# Interface mutations in a minibinder against a YolD-like family protein

The target was a YolD-like family protein with this sequence: MPQQYVDIKRQIETQDYFYMPALSDEQIIEINVKLHHYSCMPSSCTIIYHNDHQLHEIDCVIEKIDEFNQEVQVRTCYNHEKLLLNFKFIVEIL

The binding site was largely helical and mixed nonpolar side chains with polar and acidic ones. The starting design was an 85-residue minibinder: QNVYNKLSDKQRRKVKKTIKKGVKKLIKKHKSENLFGALLERFVEQRFYEQLEKSGGKVSDKEIEKALKKALKRLDKALAKAAAQ

Predicted structure:
Amino acid sequence: MPQQYVDIKRQIETQDYFYMPALSDEQIIEINVKLHHYSCMPSSCTIIYHNDHQLHEIDCVIEKIDEFNQEVQVRTCYNHEKLLLNFKFIVEIL
Amino acid sequence: QNVYNKLSDKQRRKVKKTIKKGVKKLIKKHKSENLFGALLERFVEQRFYEQLEKSGGKVSDKEIEKALKKALKRLDKALAKAAAQ
Repeated sequence: MPQQYVDIKRQIETQDYFYMPALSDEQIIEINVKLHHYSCMPSSCTIIYHNDHQLHEIDCVIEKIDEFNQEVQVRTCYNHEKLLLNFKFIVEIL
Repeated sequence: QNVYNKLSDKQRRKVKKTIKKGVKKLIKKHKSENLFGALLERFVEQRFYEQLEKSGGKVSDKEIEKALKKALKRLDKALAKAAAQ
């Protein structure tokens, strides 16, 4: 199978298979507020994010915000791993 | 159907500049310095392209100006709601 066909088919299936939740205007603003809050006043929070067709929940502390790349660097509470999450995949911050 | 490709480079640059200025004004209006401005610019840009698609994908200067006003009004409303909490 040509690589071009494989890539197109995978894209279509990804788009249709698992929903990235459609966020309201208010939900998007709330995420912005919480990102700013937890970056200024570090404490543990729970981030729900969409990755690889699934929603994930992670308890973490926000360490760094990269506005330019729109990424957040977090350190997980469980095992202190660093993760880099793109803002566009964040569904909720609790 | 891809309204982004219908805009000239000059139109795209003007749109980005207008969004940046509008977001800056709205942050001041709502005292929302506790927010990341780049995320608000992306919010407005997304609503702008949605609005142009709704209006049939026309990209005249008048349609662009109209869609920008509507996109910024949505941000204005969302920030007002956030401030009222």

At the outset, binder loop residues Leu35 and Phe36 lay against the target helix around Asn32. The binder's second helix reached target Ile28, Gln70 and Phe87, while binder Arg47, Arg74 and Lys81 paired with target Asp25 or Glu26.

All structures and changes in binding were computed, and none was verified experimentally. Each mutant was compared with the baseline, the best design up to that point.

## Leu35Asn/Leu39Gln/Arg42Tyr/Arg47His

Leu35Asn/Leu39Gln/Arg42Tyr/Arg47His scored far below the baseline and could not be placed reliably on the target. The leucines had packed against target Asn32, Val33, Gln70 and Phe87, and both arginines had made polar contacts. Losing nonpolar surface and a salt bridge together probably weakened the modelled interface.

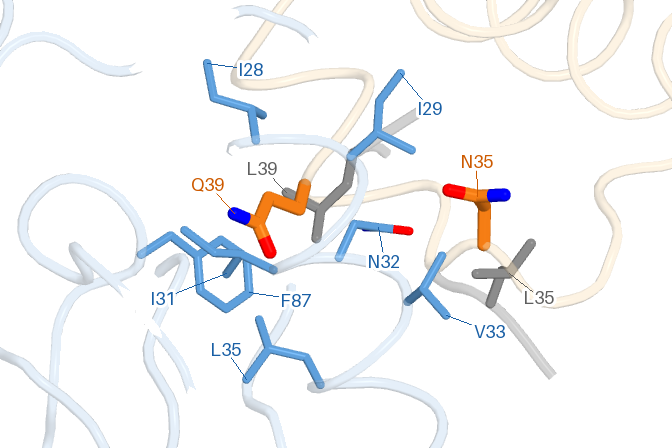
Leu39Gln and Leu35Asn near target Asn32, Val33 and Phe87, with old side chains gray, new ones orange and target residues blue. Throughout, dashed lines are the polar contacts of just the one model drawn; the text follows the consensus of the predictions, so the two can differ.

## Arg74Lys

Arg74Lys, in the third helix, was predicted to bind more weakly. The salt bridge to target Asp25 dwindled to marginal contact, and the binder shifted. Lysine kept the charge, suggesting that arginine's reach or broad guanidinium group mattered.

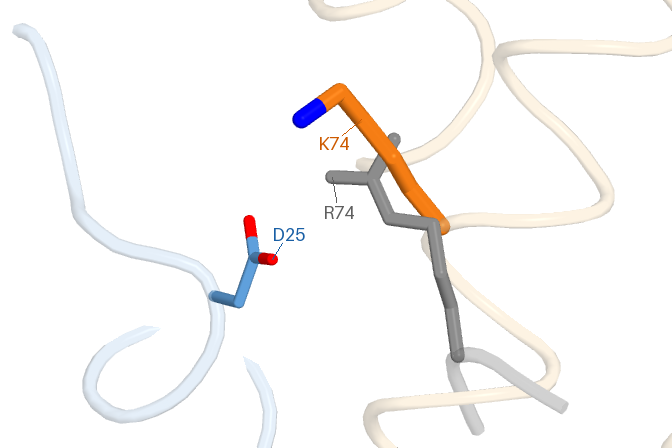
Arg74Lys beside target Asp25.

## Phe43Met

Phe43Met was favored by the calculation and became the baseline. This second-helix position kept its packing against target Asp25 and Ile28 and added Ile29, although binder Leu79 lost contact with that residue. The flexible methionine may have fitted better in this background.

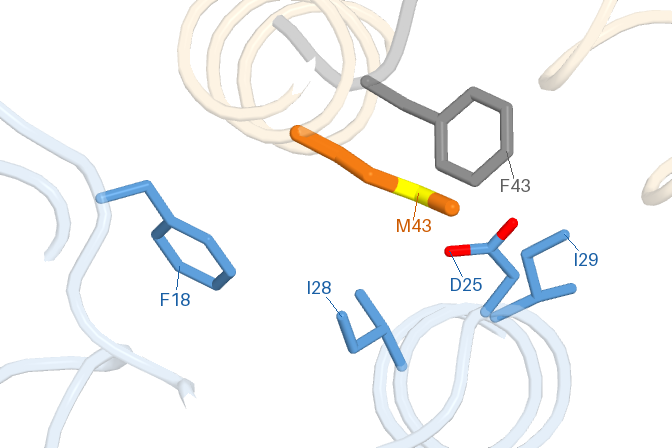
Phe43Met with target Asp25, Ile28 and Ile29.

## Tyr4His/Glu33Thr/Asn34Thr/Leu35His

Tyr4His/Glu33Thr/Asn34Thr/Leu35His was strongly disfavored. Binder His35 still lay against target Asn32 and Val33, but position 4 left target Tyr17, and binder Ala38 stopped packing against target Glu67. Histidine may have been too polar to replace leucine, though its effect was not isolated.

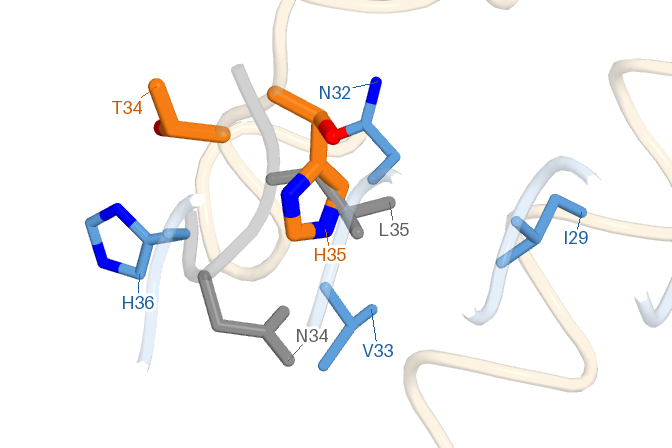
Leu35His and Asn34Thr near target Asn32, Val33 and His36.

## Lys81Arg

Lys81Arg scored level with the baseline and was not retained. Either side chain formed the salt bridge from the third helix to target Glu26, so a positive charge appeared sufficient.

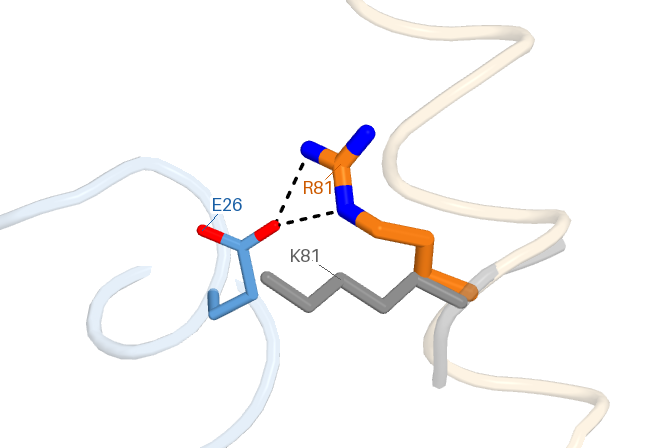
Lys81Arg beside target Glu26.

## Phe36Leu

Phe36Leu was computed to be unfavorable. Leucine preserved the backbone hydrogen bond to target Asn32 and the packing against target Leu35, Ile65 and Glu67, but lost target His36. The larger aromatic ring probably covered this patch more completely.

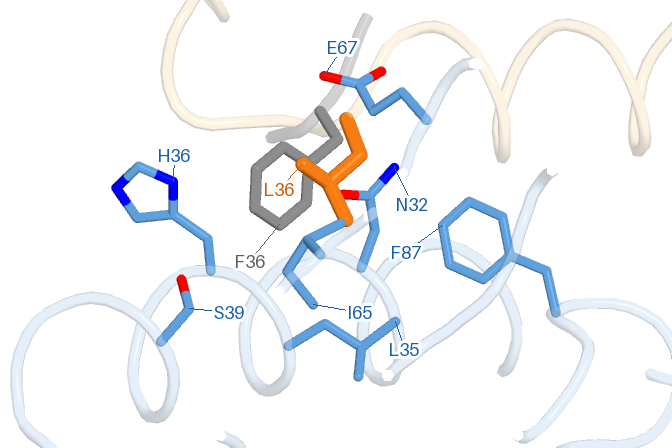
Phe36Leu among target Leu35, His36, Ile65 and Glu67.

## Glu33Leu/Leu35Lys/Leu40Phe/Tyr49Asp

Glu33Leu/Leu35Lys/Leu40Phe/Tyr49Asp was predicted to bind much more weakly. The binder moved, and its Phe40 gained packing against target Ile29 and Asn32, while its Lys35 gave up leucine's packing on target Asn32 and Val33. Charge at this nonpolar contact was one plausible cause.

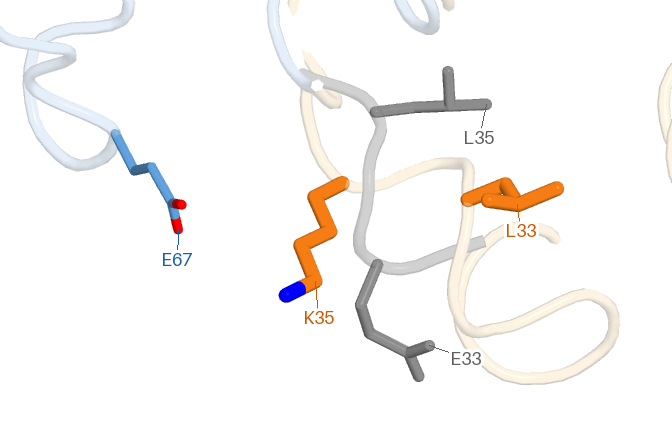
Leu35Lys and Glu33Leu with target Glu67, the old binder superimposed on the new pose.

## Asn34Phe

Asn34Phe left predicted binding essentially unchanged and was set aside. Asparagine had only grazed the target, whereas phenylalanine packed against target His36 and made a backbone hydrogen bond to it. The contacts did not explain why no benefit followed.

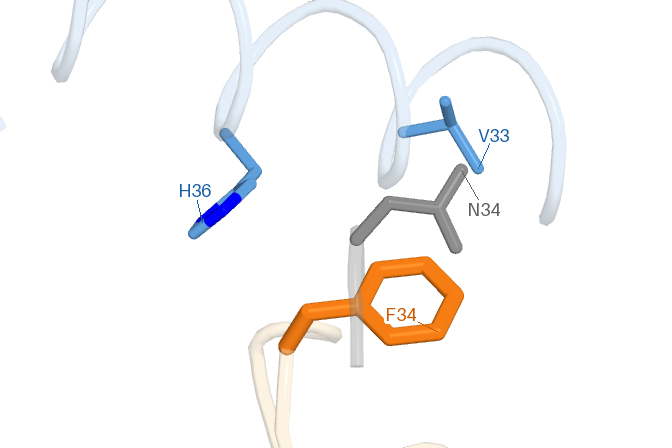
Asn34Phe near target Val33 and His36.

## Leu35Phe

Leu35Phe scored far below the baseline. The ring kept contact with target Asn32 but exchanged Val33 for Ile29, and binder Ala38 lost its packing against target Glu67. This single mutation suggested that the loop needed leucine's size and shape, with hydrophobicity alone being insufficient.

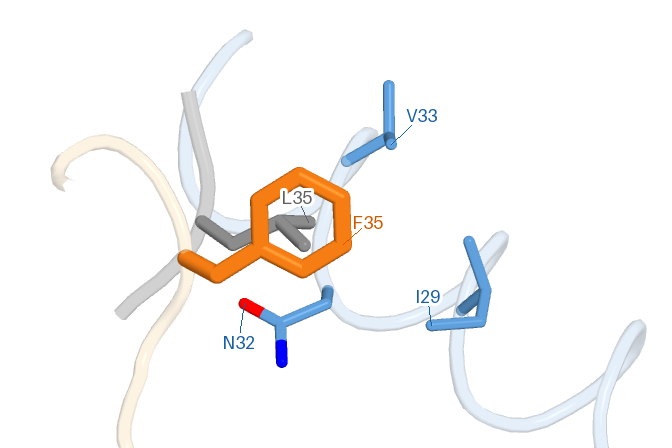
Leu35Phe with target Ile29, Asn32 and Val33.

## Lys31Gly/Phe36Val/Leu39Phe/Ala78Leu

The calculation disfavored Lys31Gly/Phe36Val/Leu39Phe/Ala78Leu. Binder Phe39 added target Ile28, Ile31 and Leu35, and binder Leu78 settled against target Asp25 and Ile29. However, binder Val36 no longer reached target Leu35 or Ile65, a loss that may have outweighed those gains. Binder position 31 made no lasting contact.

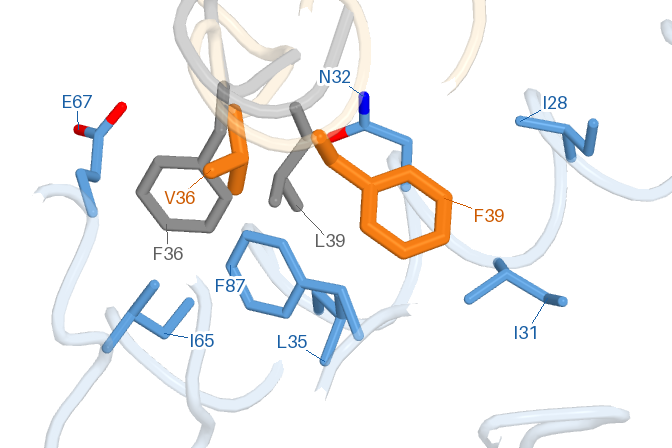
Phe36Val and Leu39Phe among target Ile28, Ile31, Leu35, Ile65 and Phe87.

## Tyr4Leu/Asn34Met/Leu35Lys/Leu39Phe

Tyr4Leu/Asn34Met/Leu35Lys/Leu39Phe was computed to be highly unfavorable and yielded no dependable binding geometry. Replacing the leucine that rested on target Asn32 and Val33 was again a likely contributor, but the new contacts could not be assessed.

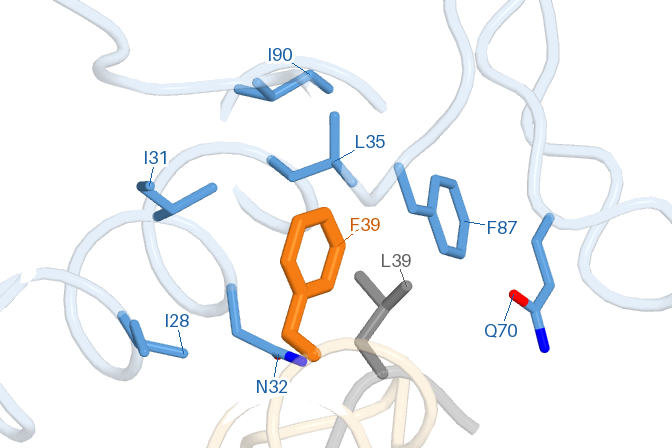
Leu39Phe with target Ile28, Asn32 and Phe87.

## Arg42Gly

Arg42Gly scored about the same as the baseline and was not adopted. The second-helix arginine had hydrogen-bonded to the backbone of target Tyr17 and packed against Tyr17 and Gln70, but it also lay near positively charged target Lys88. Glycine made no persistent contact, so relief of repulsion may have balanced the lost interactions.

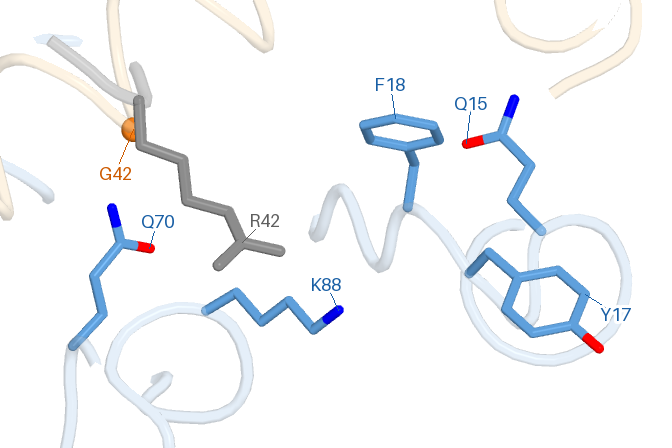
Arg42Gly near target Tyr17, Gln70 and Lys88.

## Leu35Asn/Phe36Tyr/Ala38Gly/Arg42Glu

Much weaker binding was predicted for Leu35Asn/Phe36Tyr/Ala38Gly/Arg42Glu. In a shifted pose, binder Asn35 and Tyr36 added hydrogen bonds to target Asn32 and Ser39, respectively. However, position 35 lost target Val33, position 38 lost its backbone hydrogen bond and packing with target Glu67, and position 42 only brushed target Gln70. The new polar contacts apparently could not compensate.

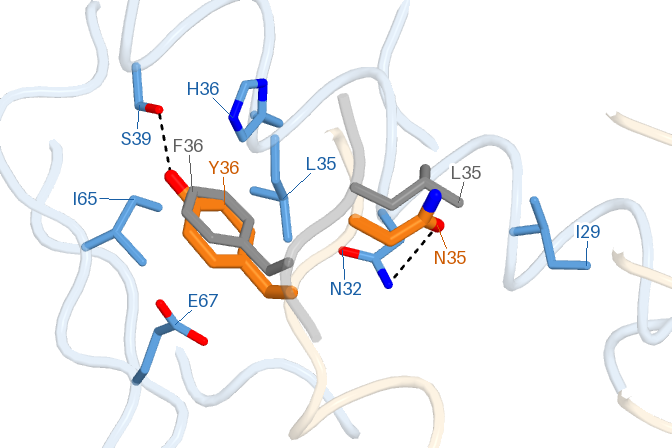
Phe36Tyr and Leu35Asn with target Asn32, His36, Ser39 and Glu67.

## Arg42Ile

Arg42Ile was predicted to bind more tightly and joined Phe43Met in the baseline. The binder repositioned, its Ile42 packed against target Met20, Gln70, Phe87 and Lys88, and its Ala38 also reached Phe87. Because removing the charge with glycine had been neutral, the gain probably depended on the added nonpolar packing.

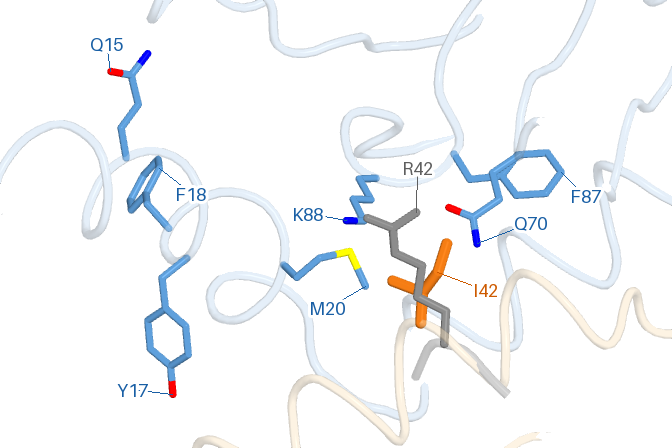
Arg42Ile among target Met20, Gln70, Phe87 and Lys88.

## Met43Phe

The reversion Met43Phe was computed to be roughly neutral, so methionine stayed. As the pose adjusted, phenylalanine kept target Ile28 and traded Asp25 for Met20 and Leu23. Methionine's earlier advantage therefore seemed to depend on the neighboring residue at binder position 42.

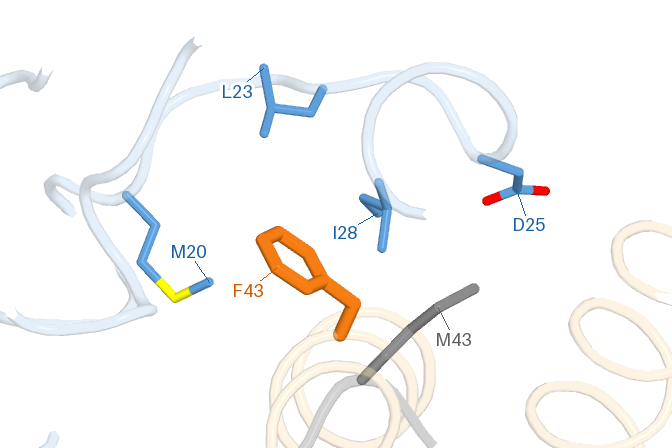
Met43Phe with target Met20, Leu23, Asp25 and Ile28.

## Leu40Arg

Leu40Arg was strongly disfavored by the calculation. The second-helix leucine had only skimmed target Ile29 and Asn32, and arginine scarcely met Asn32, so direct contacts did not explain the loss. A charged side chain may have disturbed the binder's own packing.

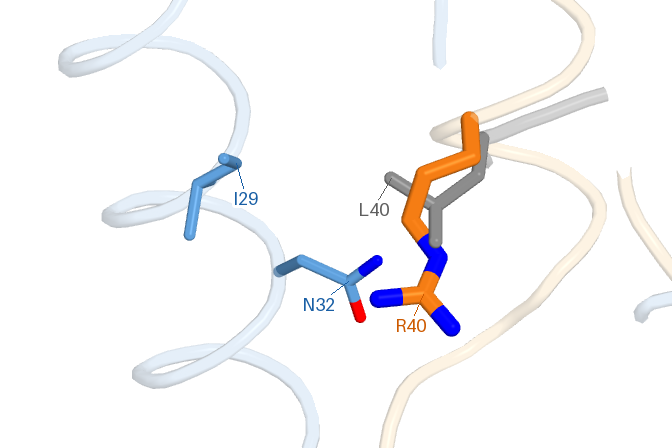
Leu40Arg near target Ile29 and Asn32.

## Leu40His

Leu40His scored below the baseline. Histidine gained a hydrogen bond to target Asn32, but the pose changed and brought binder Arg12 near the like-charged target Arg10. Together with Leu40Arg, this suggested a preference for a nonpolar residue here.

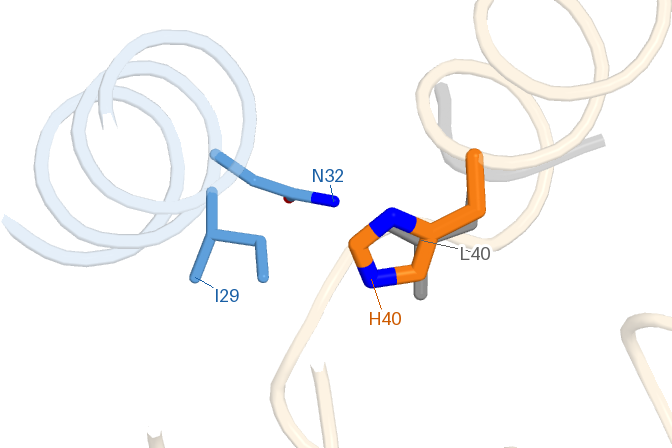
Leu40His near target Ile29 and Asn32.

## Phe36Ser

Phe36Ser was predicted to bind more weakly. Serine kept the backbone hydrogen bond to target Asn32 and bonded to Glu67, but the ring's packing against target Leu35, His36, Ile65 and Glu67 disappeared. The binder shifted, and its Gly37 lost a backbone hydrogen bond to target Glu67. A small polar group seemed a poor substitute for broad packing.

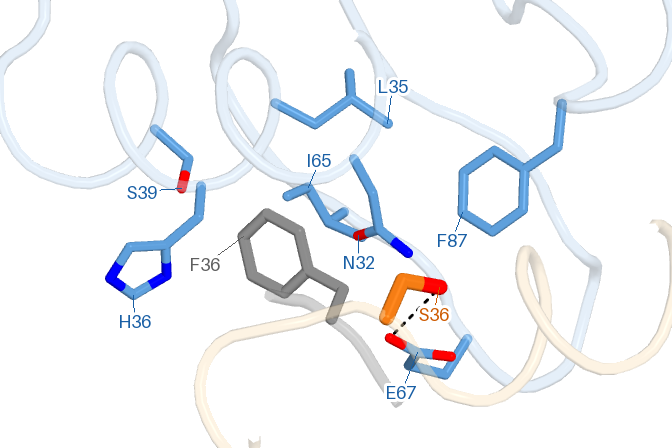
Phe36Ser among target Asn32, Leu35, His36, Ile65 and Glu67.

## Lys16Val/Thr18Ile/Asn34Asp/Ala82Leu

Lys16Val/Thr18Ile/Asn34Asp/Ala82Leu scored above the baseline and was kept. In the third helix, binder Leu82 packed against target Ile29 and Val33, where alanine had hardly reached Ile29. Binder Asp34 maintained contact with target His36, and the first-helix positions 16 and 18 made no stable target contact. The added hydrophobic packing was a plausible explanation, although no mutant tested it alone.

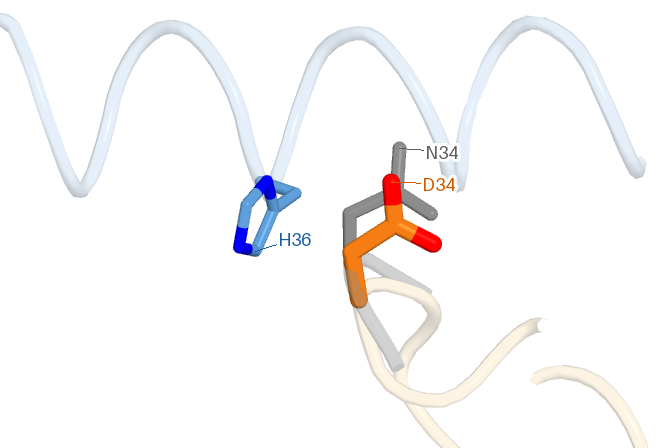
Asn34Asp beside target His36.

## The final design and the target's preferences

The best design carried Lys16Val/Thr18Ile/Asn34Asp/Arg42Ile/Phe43Met/Ala82Leu, scored far above the starting design and had a confidently predicted interface. Its sequence was: QNVYNKLSDKQRRKVVKIIKKGVKKLIKKHKSEDLFGALLEIMVEQRFYEQLEKSGGKVSDKEIEKALKKALKRLDKALAKLAAQ

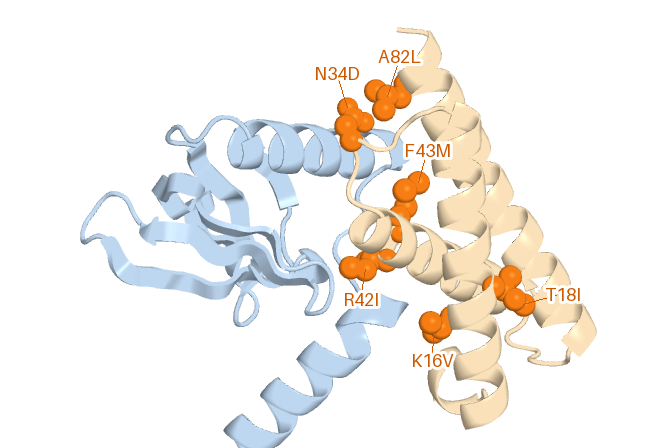
The final complex, with the target pale blue, the binder pale orange and side chains that differ from the start as orange spheres.

The predictions favored a closely fitted nonpolar center with charged contacts alongside. In the binder loop, this meant leucine at position 35 against target Asn32 and Val33, and phenylalanine at 36 across target Leu35, His36 and Ile65. Backbone hydrogen bonds from binder positions 36 to 38 anchored this segment to target Asn32 and Glu67.

In the binder helices, the favored design placed Leu39 and Ile42 against target Phe87, methionine at 43 against target Ile28 (phenylalanine was comparable alongside Ile42), and Leu82 against target Ile29 and Val33. Binder arginines 47 and 74 paired with target Asp25, while either lysine or arginine at 81 suited target Glu26. Binder position 34 tolerated varied side chains.

The calculations argued against replacing binder Leu35, shrinking Phe36, placing arginine or histidine at position 40, or shortening Arg74 to lysine. Mutants that gained hydrogen bonds while giving up the loop's nonpolar packing were predicted to bind more weakly.